The target is a co-chaperone DjlA N-terminal domain-containing protein from Gammaproteobacteria.

Target sequence: MKLLNKLFPKLNDEVSNDNSSDIDQLQMATCILLIEVSKSDDDFDIQEQDKIKDLVKKKFNIPQDKIDSIFMYCNKEHDSMTSLYDWTEVINKECNYEQKCMIIGFMWDIAFTDSKIDKYEDFTIRKVADLIYVKHMDFIALKNDRAT

Starting minibinder sequence: SSSSSSSSTALRIAIAIAALLMLLVLRIIRRRLKREEEGDEEEVEESIKRLLEKAFEIAQRFYTMLSESNN

The two are predicted to dock like this:
Amino acid sequence: MKLLNKLFPKLNDEVSNDNSSDIDQLQMATCILLIEVSKSDDDFDIQEQDKIKDLVKKKFNIPQDKIDSIFMYCNKEHDSMTSLYDWTEVINKECNYEQKCMIIGFMWDIAFTDSKIDKYEDFTIRKVADLIYVKHMDFIALKNDRAT
Amino acid sequence: SSSSSSSSTALRIAIAIAALLMLLVLRIIRRRLKREEEGDEEEVEESIKRLLEKAFEIAQRFYTMLSESNN
């Protein structure tokens, strides 16, 4: 993700200072990702985007000056898109097979939190599993483990 | 506490995990927001907050695990 790399240089090289908490950077990156995806998804109308922004700000307790900076940056990067390849590339490069299975399990944990799984949720998890080379049998086993 | 190089790798992985989880969360959010026609807005918002909370906690937990396992 080019926007994420611009806001968090530490992801691409080691020259950035480590003064900020890594947890704060993870929180900020998460908020940026949510905002970026909500803006680039044509299915989200303006009211839905505003609600997502409010929920993200409240849930992650983001200072107003940081959230304003994110919106300004996201508006300038109008051609930004959510890319599974950027994120799965990090997973493929840095994680072993067992960790990849854990990640798919995490996604199933999220899907089952809302008590219903539909075809969009199943499809998204299956696409990620394909991109990080988790075998179909393990994908199914991880789902069944969470369903019980 | 570990060195910054170990912490940097764990952070990159955790952010990637958060990104993957947030894609899933946003798919669920979109479907729930389109179903607001029932007028149960508070239930939808609470469901979304639970999803956001869960996704961040998972990514943070994984980050902590990786940071502690590295020398």
């Amino acid at each position: 993700m080019k926007l994420l790399n611009k806001l968090f240089p530490k992801l691409n090289d080691e020259v950035s200072n480590d003064n900020s908490s890594d947890i704060d950077q993870l929180q900020m990156a998460t908020c940026i990702l949510l905002i970026e995806v909500s803006k680039s998804d044509d299915d989200f109308d303006i009211q839905e985007q505003d609600k997502i922004k409010d929920l993200v700000k409240k849930k992650f307790n983001i200072p107003q000056d940081k959230i304003d900076s994110i919106f300004m940056y996201c508006n300038k990067e109008h051609d930004s898109m959510t890319s599974l390849y950027d994120w799965t590339e990090v997973i493929n490069k840095e994680c072993n097979y067992e960790q990849k299975c854990m990640i798919i399990g995490f996604m199933w944990d999220i899907a089952f939190t809302d008590s219903k799984i539909d075809k969009y949720e199943d499809f998204t998890i299956r696409k990620v599993a394909d991109l990080i080379y988790v075998k179909h049998m393990d994908f199914i086993a991880l789902k069944n483990d969470r369903a019980t | 506490s570990s060195s910054s190089s170990s912490s940097s790798t764990a952070l990159r992985i955790a952010i990637a995990i958060a990104a993957l989880l947030m894609l899933l969360v946003l798919r669920i959010i979109r479907r729930r927001l389109k179903r607001e026609e029932e007028g149960d807005e508070e239930e939808v918002e609470e469901s979304i907050k639970r999803l956001l909370e869960k996704a961040f906690e998972i990514a943070q937990r994984f980050y902590t695990m990786l940071s502690e396992s590295n020398n």

All structures and binding outcomes here are computed predictions, not assay results.

## Mutant 1: T9K/L24I/A55R

How would T9K/L24I/A55R change the binder's engagement with the target? Predicted engagement stays about the same. Lys9 adds a salt bridge to target Glu94, Ile24 keeps leucine's largely hydrophobic contacts and adds target Ala111, and Arg55 hydrogen-bonds to the backbone of target Thr30. Small losses elsewhere may offset these gains, and the starting design remains the current lead.

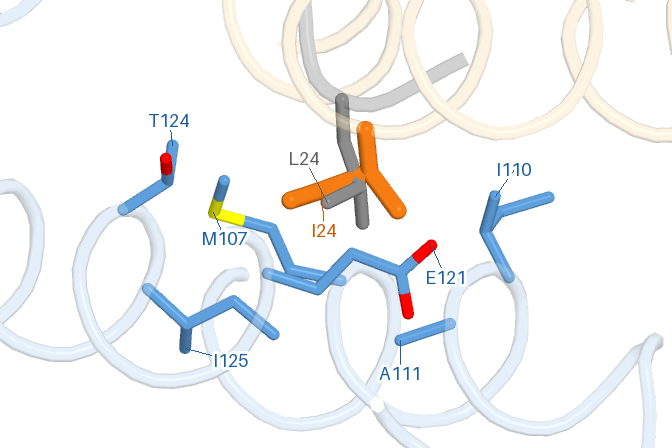
L24I beside target Met107, Ile110, Ala111 and Ile125, with the old side chain gray, the new one orange and target residues blue. Only one of the repeated predictions is pictured each time, with dashes for its possible hydrogen bonds; the text goes by what most predictions agree on, which may be fewer bonds.

## Mutant 2: E53D

What does E53D do to affinity? Nothing meaningful is predicted. Aspartate is shorter than glutamate but still forms the salt bridge with target Lys59, so either acid seems to serve. The current lead keeps Glu53.

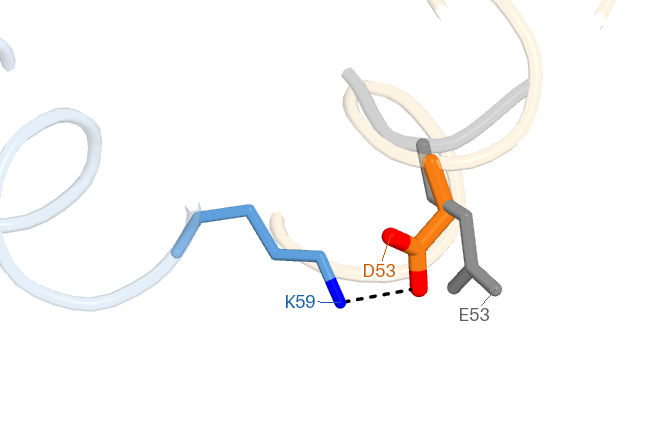
E53D beside target Lys59.

## Mutant 3: L33F

Is L33F favourable or unfavourable for binding? Neither; it is modelled as neutral and is not kept. Like leucine, the ring rests against target Glu48 and Lys51. It also reaches target Ile52, but binder Leu26 loses that same contact, perhaps making this an even trade.

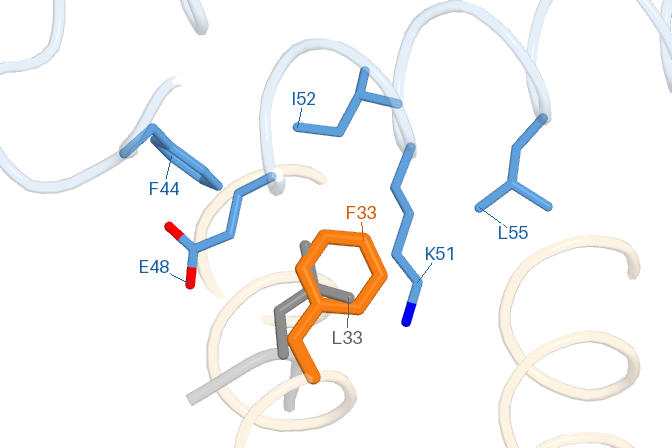
L33F among target Phe44, Glu48, Lys51, Ile52 and Leu55.

## Mutant 4: K34N

How would K34N alter engagement? Little change is expected, and the current lead stands. Lysine and asparagine both only graze target Glu48, so removing the positive charge probably sacrifices little.

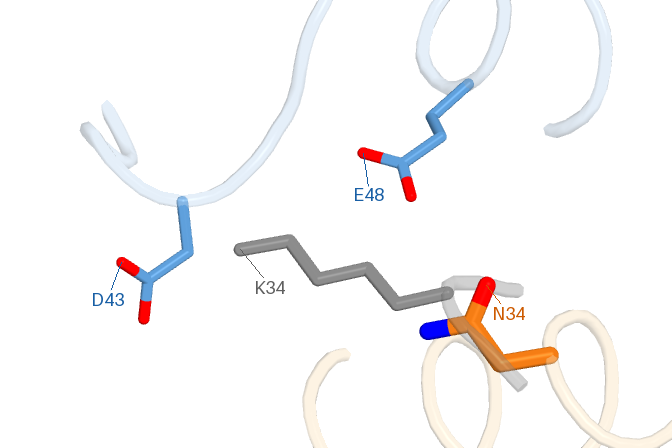
K34N near target Asp43 and Glu48.

## Mutant 5: S4K

What happens to affinity with S4K? Computed affinity holds steady, and Ser4 stays. Neither serine nor lysine makes lasting contact with the target from this position near the binder's N-terminus, leaving the added charge without a partner.

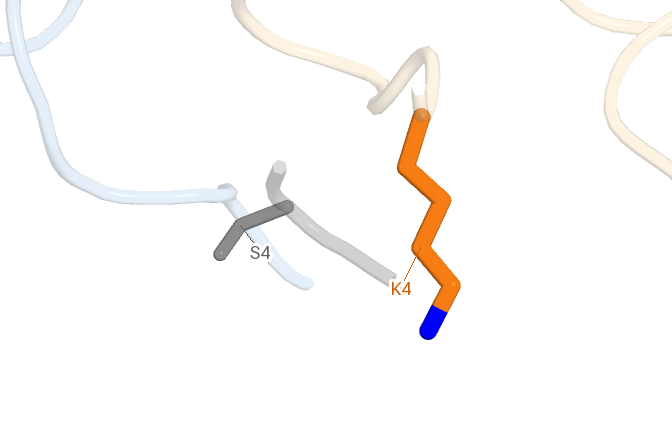
S4K, with the old binder laid onto the new pose and no target residue close enough to draw.

## Mutant 6: L23V/R30D/Y63T

Does L23V/R30D/Y63T help or hinder binding? It is predicted to hinder, and is discarded. Arg30 forms a salt bridge with target Asp43, whereas Asp30 loses it and brings a negative charge close to target Glu48. Thr63 gives up tyrosine's hydrogen bond to target Asp22 and its contact with target Ile23. Val23 retains target Val37 and adds Leu84. Charge repulsion and the missing ring are both plausible causes, but neither is tested alone.

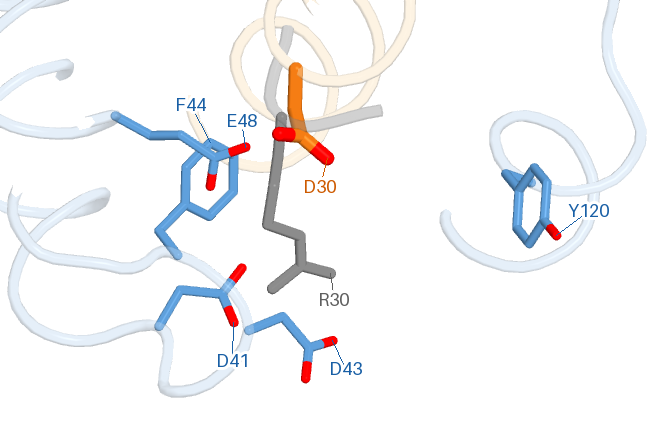
R30D among target Asp41, Asp43, Phe44, Glu48 and Tyr120.

## Mutant 7: R35E

How would R35E affect engagement? Modelled engagement is essentially unchanged. Arg35 sits near the like-charged target Lys116. Glutamate removes that pairing but forms no steady contact of its own, suggesting that the repulsion matters little. The current lead keeps arginine.

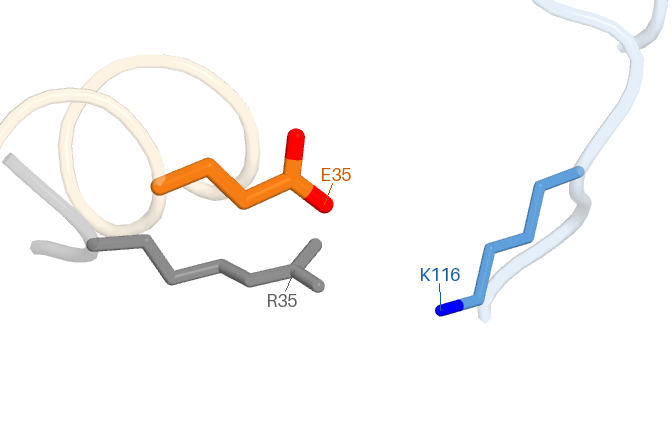
R35E near target Lys116.

## Mutant 8: S7R

What does S7R do to affinity? It raises predicted affinity, and this mutant becomes the current lead. Serine offers only a hydrogen bond to target Asp22. Arginine makes that a salt bridge, lies against target Asn17, and hydrogen-bonds to target Asn19 and the backbone of Ser16. Its reach and positive charge appear to suit this polar, acidic stretch.

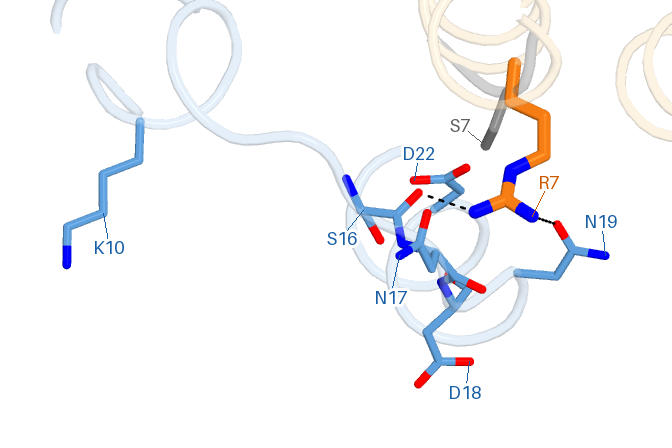
S7R beside target Ser16, Asn17, Asn19 and Asp22.

## Mutant 9: L24I/L33R/S67K

Is L24I/L33R/S67K favourable for binding? It looks neutral in the prediction, so only S7R carries forward. Ile24 again preserves leucine's contacts and adds target Ala111. Lys67 forms a salt bridge with target Asp22 where serine has no partner, while Arg33 keeps leucine's contact with target Lys51 but brings like charges together. The electrostatic effects may cancel.

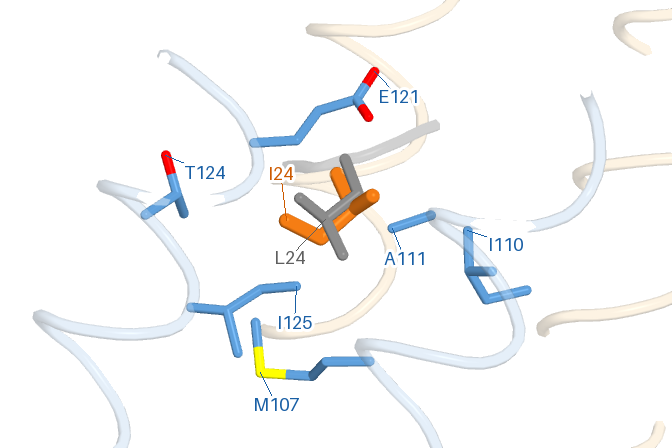
L24I among target Met107, Ile110, Ala111, Glu121, Thr124 and Ile125.

## Mutant 10: I15R/A18P/L23F

How would I15R/A18P/L23F change engagement? It is predicted to strengthen it, making this the current lead. Arg15 trades isoleucine's contacts with target Leu4, Ala29 and Trp87 for contacts with Leu7 and Phe8, a hydrogen bond to the Leu7 backbone and a salt bridge with Glu36. Pro18 settles against target Leu33, which alanine only brushes. Phe23 keeps target Thr124 and extends to Leu84 and Trp87.

Better hydrophobic filling and the new charge pair could both contribute, though no mutation can take individual credit. The gain comes even as binder Arg7 loses its links to target Ser16, Asn17 and Asp22.

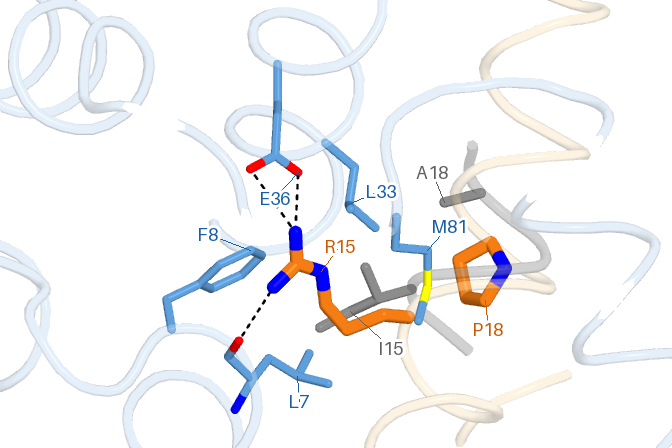
I15R and A18P near target Leu7, Phe8, Leu33, Glu36 and Met81, with the old binder laid onto the new pose.

## Mutant 11: A19Y

What does A19Y do to affinity? It lowers the computed affinity, so Ala19 stays. Alanine touches target Trp87. Tyrosine also reaches target Leu33, Val37 and Met81 and hydrogen-bonds to Glu36, while binder Arg12 loses Met81. These richer contacts do not explain the decline, although the ring may crowd a space better suited to a methyl group.

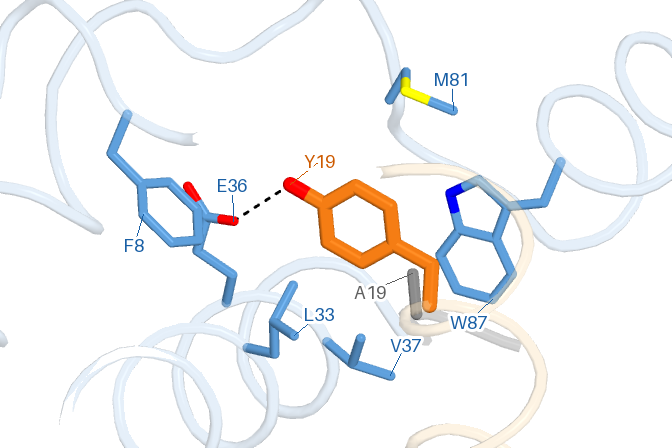
A19Y among target Phe8, Leu33, Glu36, Val37, Met81 and Trp87.

## Mutant 12: L26A

Is L26A favourable or unfavourable? Neither; predicted binding is about the same, and the current lead stands. Leucine touches target Leu34, Val37, Ser38, Phe44 and Ile52, while alanine retains only Phe44. The contacts do not show why this costs so little, but a well-surrounded side chain need not be essential.

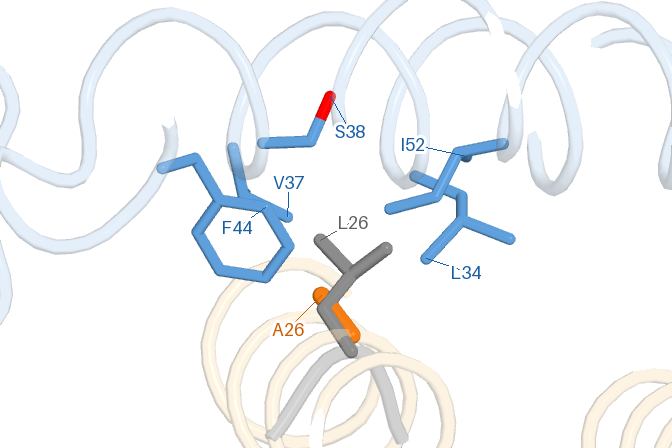
L26A beside target Leu34, Val37, Ser38, Phe44 and Ile52.

## Mutant 13: I13L/L33R/S67K

How would I13L/L33R/S67K affect engagement? No real shift is expected, and none of these mutations is kept. Leu13 adds target Cys95 to isoleucine's contact with Glu94. Arg33 loses leucine's snug fit against target Lys51 but remains near its positive charge, and Lys67 again pairs with target Asp22. Gains and losses seem to balance.

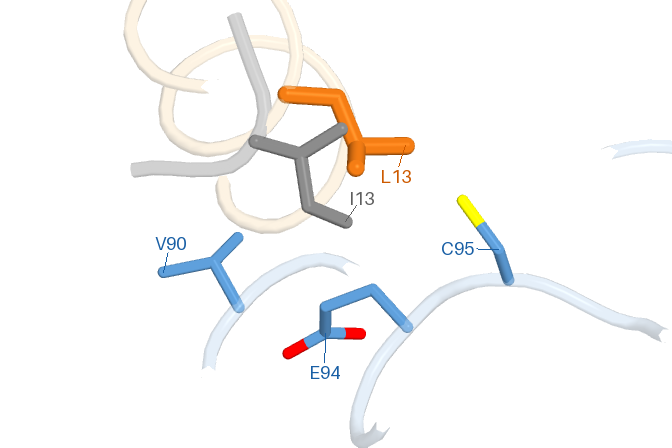
I13L near target Val90, Glu94 and Cys95.

## Mutant 14: F56Y

What happens to affinity with F56Y? It holds steady in the model, and Phe56 stays. Both rings lie against target Leu26, Gln27 and Phe60. The added hydroxyl finds no hydrogen-bond partner on the target, so the shared ring probably does the work.

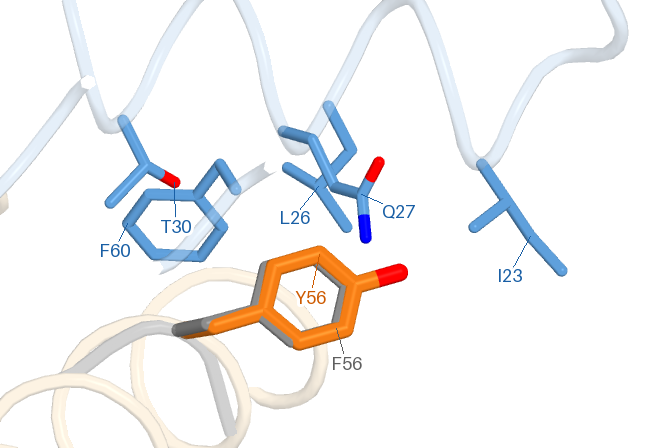
F56Y among target Ile23, Leu26, Gln27, Thr30 and Phe60.

## Mutant 15: I13M/L21V/L26Y

Does I13M/L21V/L26Y help or hinder binding? Neither is predicted, and the current lead is unchanged. Met13 keeps target Glu94 and adds Cys95, while Val21 preserves leucine's contacts with target Phe106 and Ile110. Tyr26 gives up target Leu34 and Phe44 but hydrogen-bonds to Asp41. As with alanine, binder position 26 appears tolerant of a change in size.

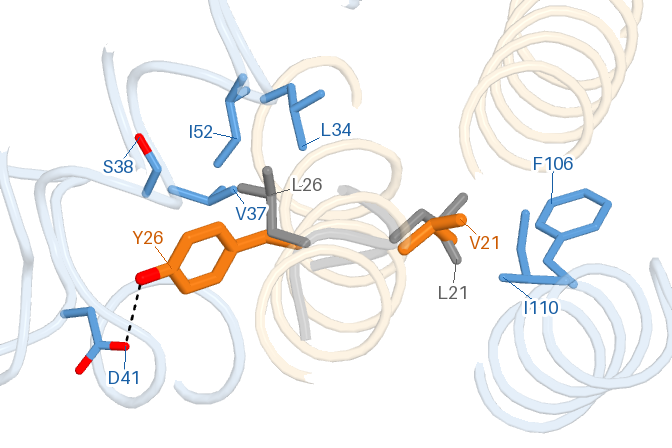
L26Y and L21V near target Leu34, Val37, Ser38, Asp41, Ile52, Phe106 and Ile110.

## Mutant 16: V25L/L26M/F56K

How would V25L/L26M/F56K change engagement? It weakens predicted engagement and is set aside. Leu25 keeps target Ile110 but loses Leu34, and Met26 retains leucine's contacts apart from target Ser38. Lys56 loses target Leu26 and Gln27, keeping only Phe60. Replacing a ring with a charge on this largely hydrophobic patch is a likely cause, though V25L and L26M cannot be ruled out.

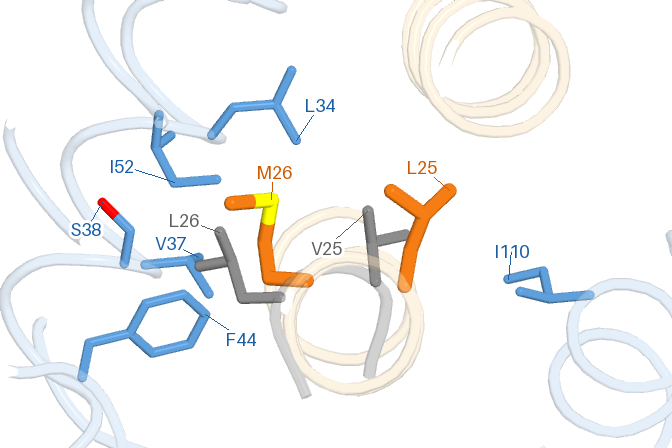
L26M and V25L beside target Leu34, Val37, Ser38, Phe44, Ile52 and Ile110.

## What this target wants from a binder

The best design overall carries S7R/I15R/A18P/L23F. It is predicted to bind better than the start, with a confidently modelled interface.

Final sequence: SSSSSSRSTALRIARAIPALLMFLVLRIIRRRLKREEEGDEEEVEESIKRLLEKAFEIAQRFYTMLSESNN

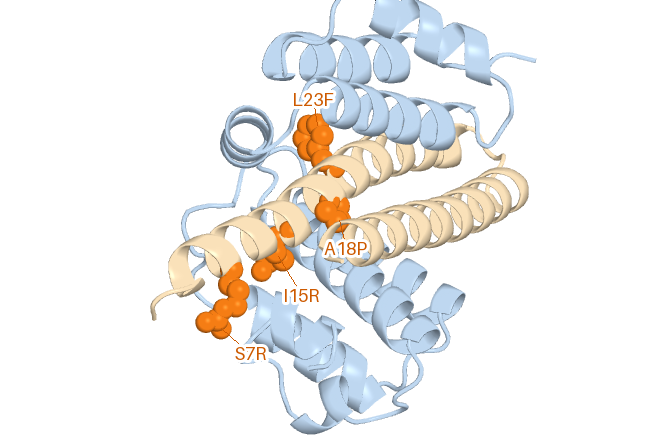
The final complex, with the target pale blue, the binder pale orange and side chains that differ from the start as orange spheres.

The predictions favor a hydrophobic middle on the binder's first helix. Ala16, Ala19, Leu20 and Phe23 gather around target Trp87, Pro18 and Met22 meet target Leu33, and Leu21 and Leu24 cover target Phe106, Met107 and Ile110. On the second helix, an aromatic ring at position 56 suits target Leu26 and Phe60.

Around this core, the models favor positive side chains facing target acids. Binder Arg15 pairs with Glu36, Arg27 with Asp41 and Asp43, Arg30 with Glu48, Arg31 with Asp118, and Arg32 with Asp114 and Glu121. Arg7 helps when introduced, though it has no steady contact in the final model. Binder positions 4, 13, 26, 33, 34 and 35 look tolerant, and an extra salt bridge does not guarantee a gain.

The predictions argue against tyrosine at binder position 19. Less certainly, because these mutations come in combinations, they also argue against an acid at 30, lysine at 56 and losing the tyrosine at 63.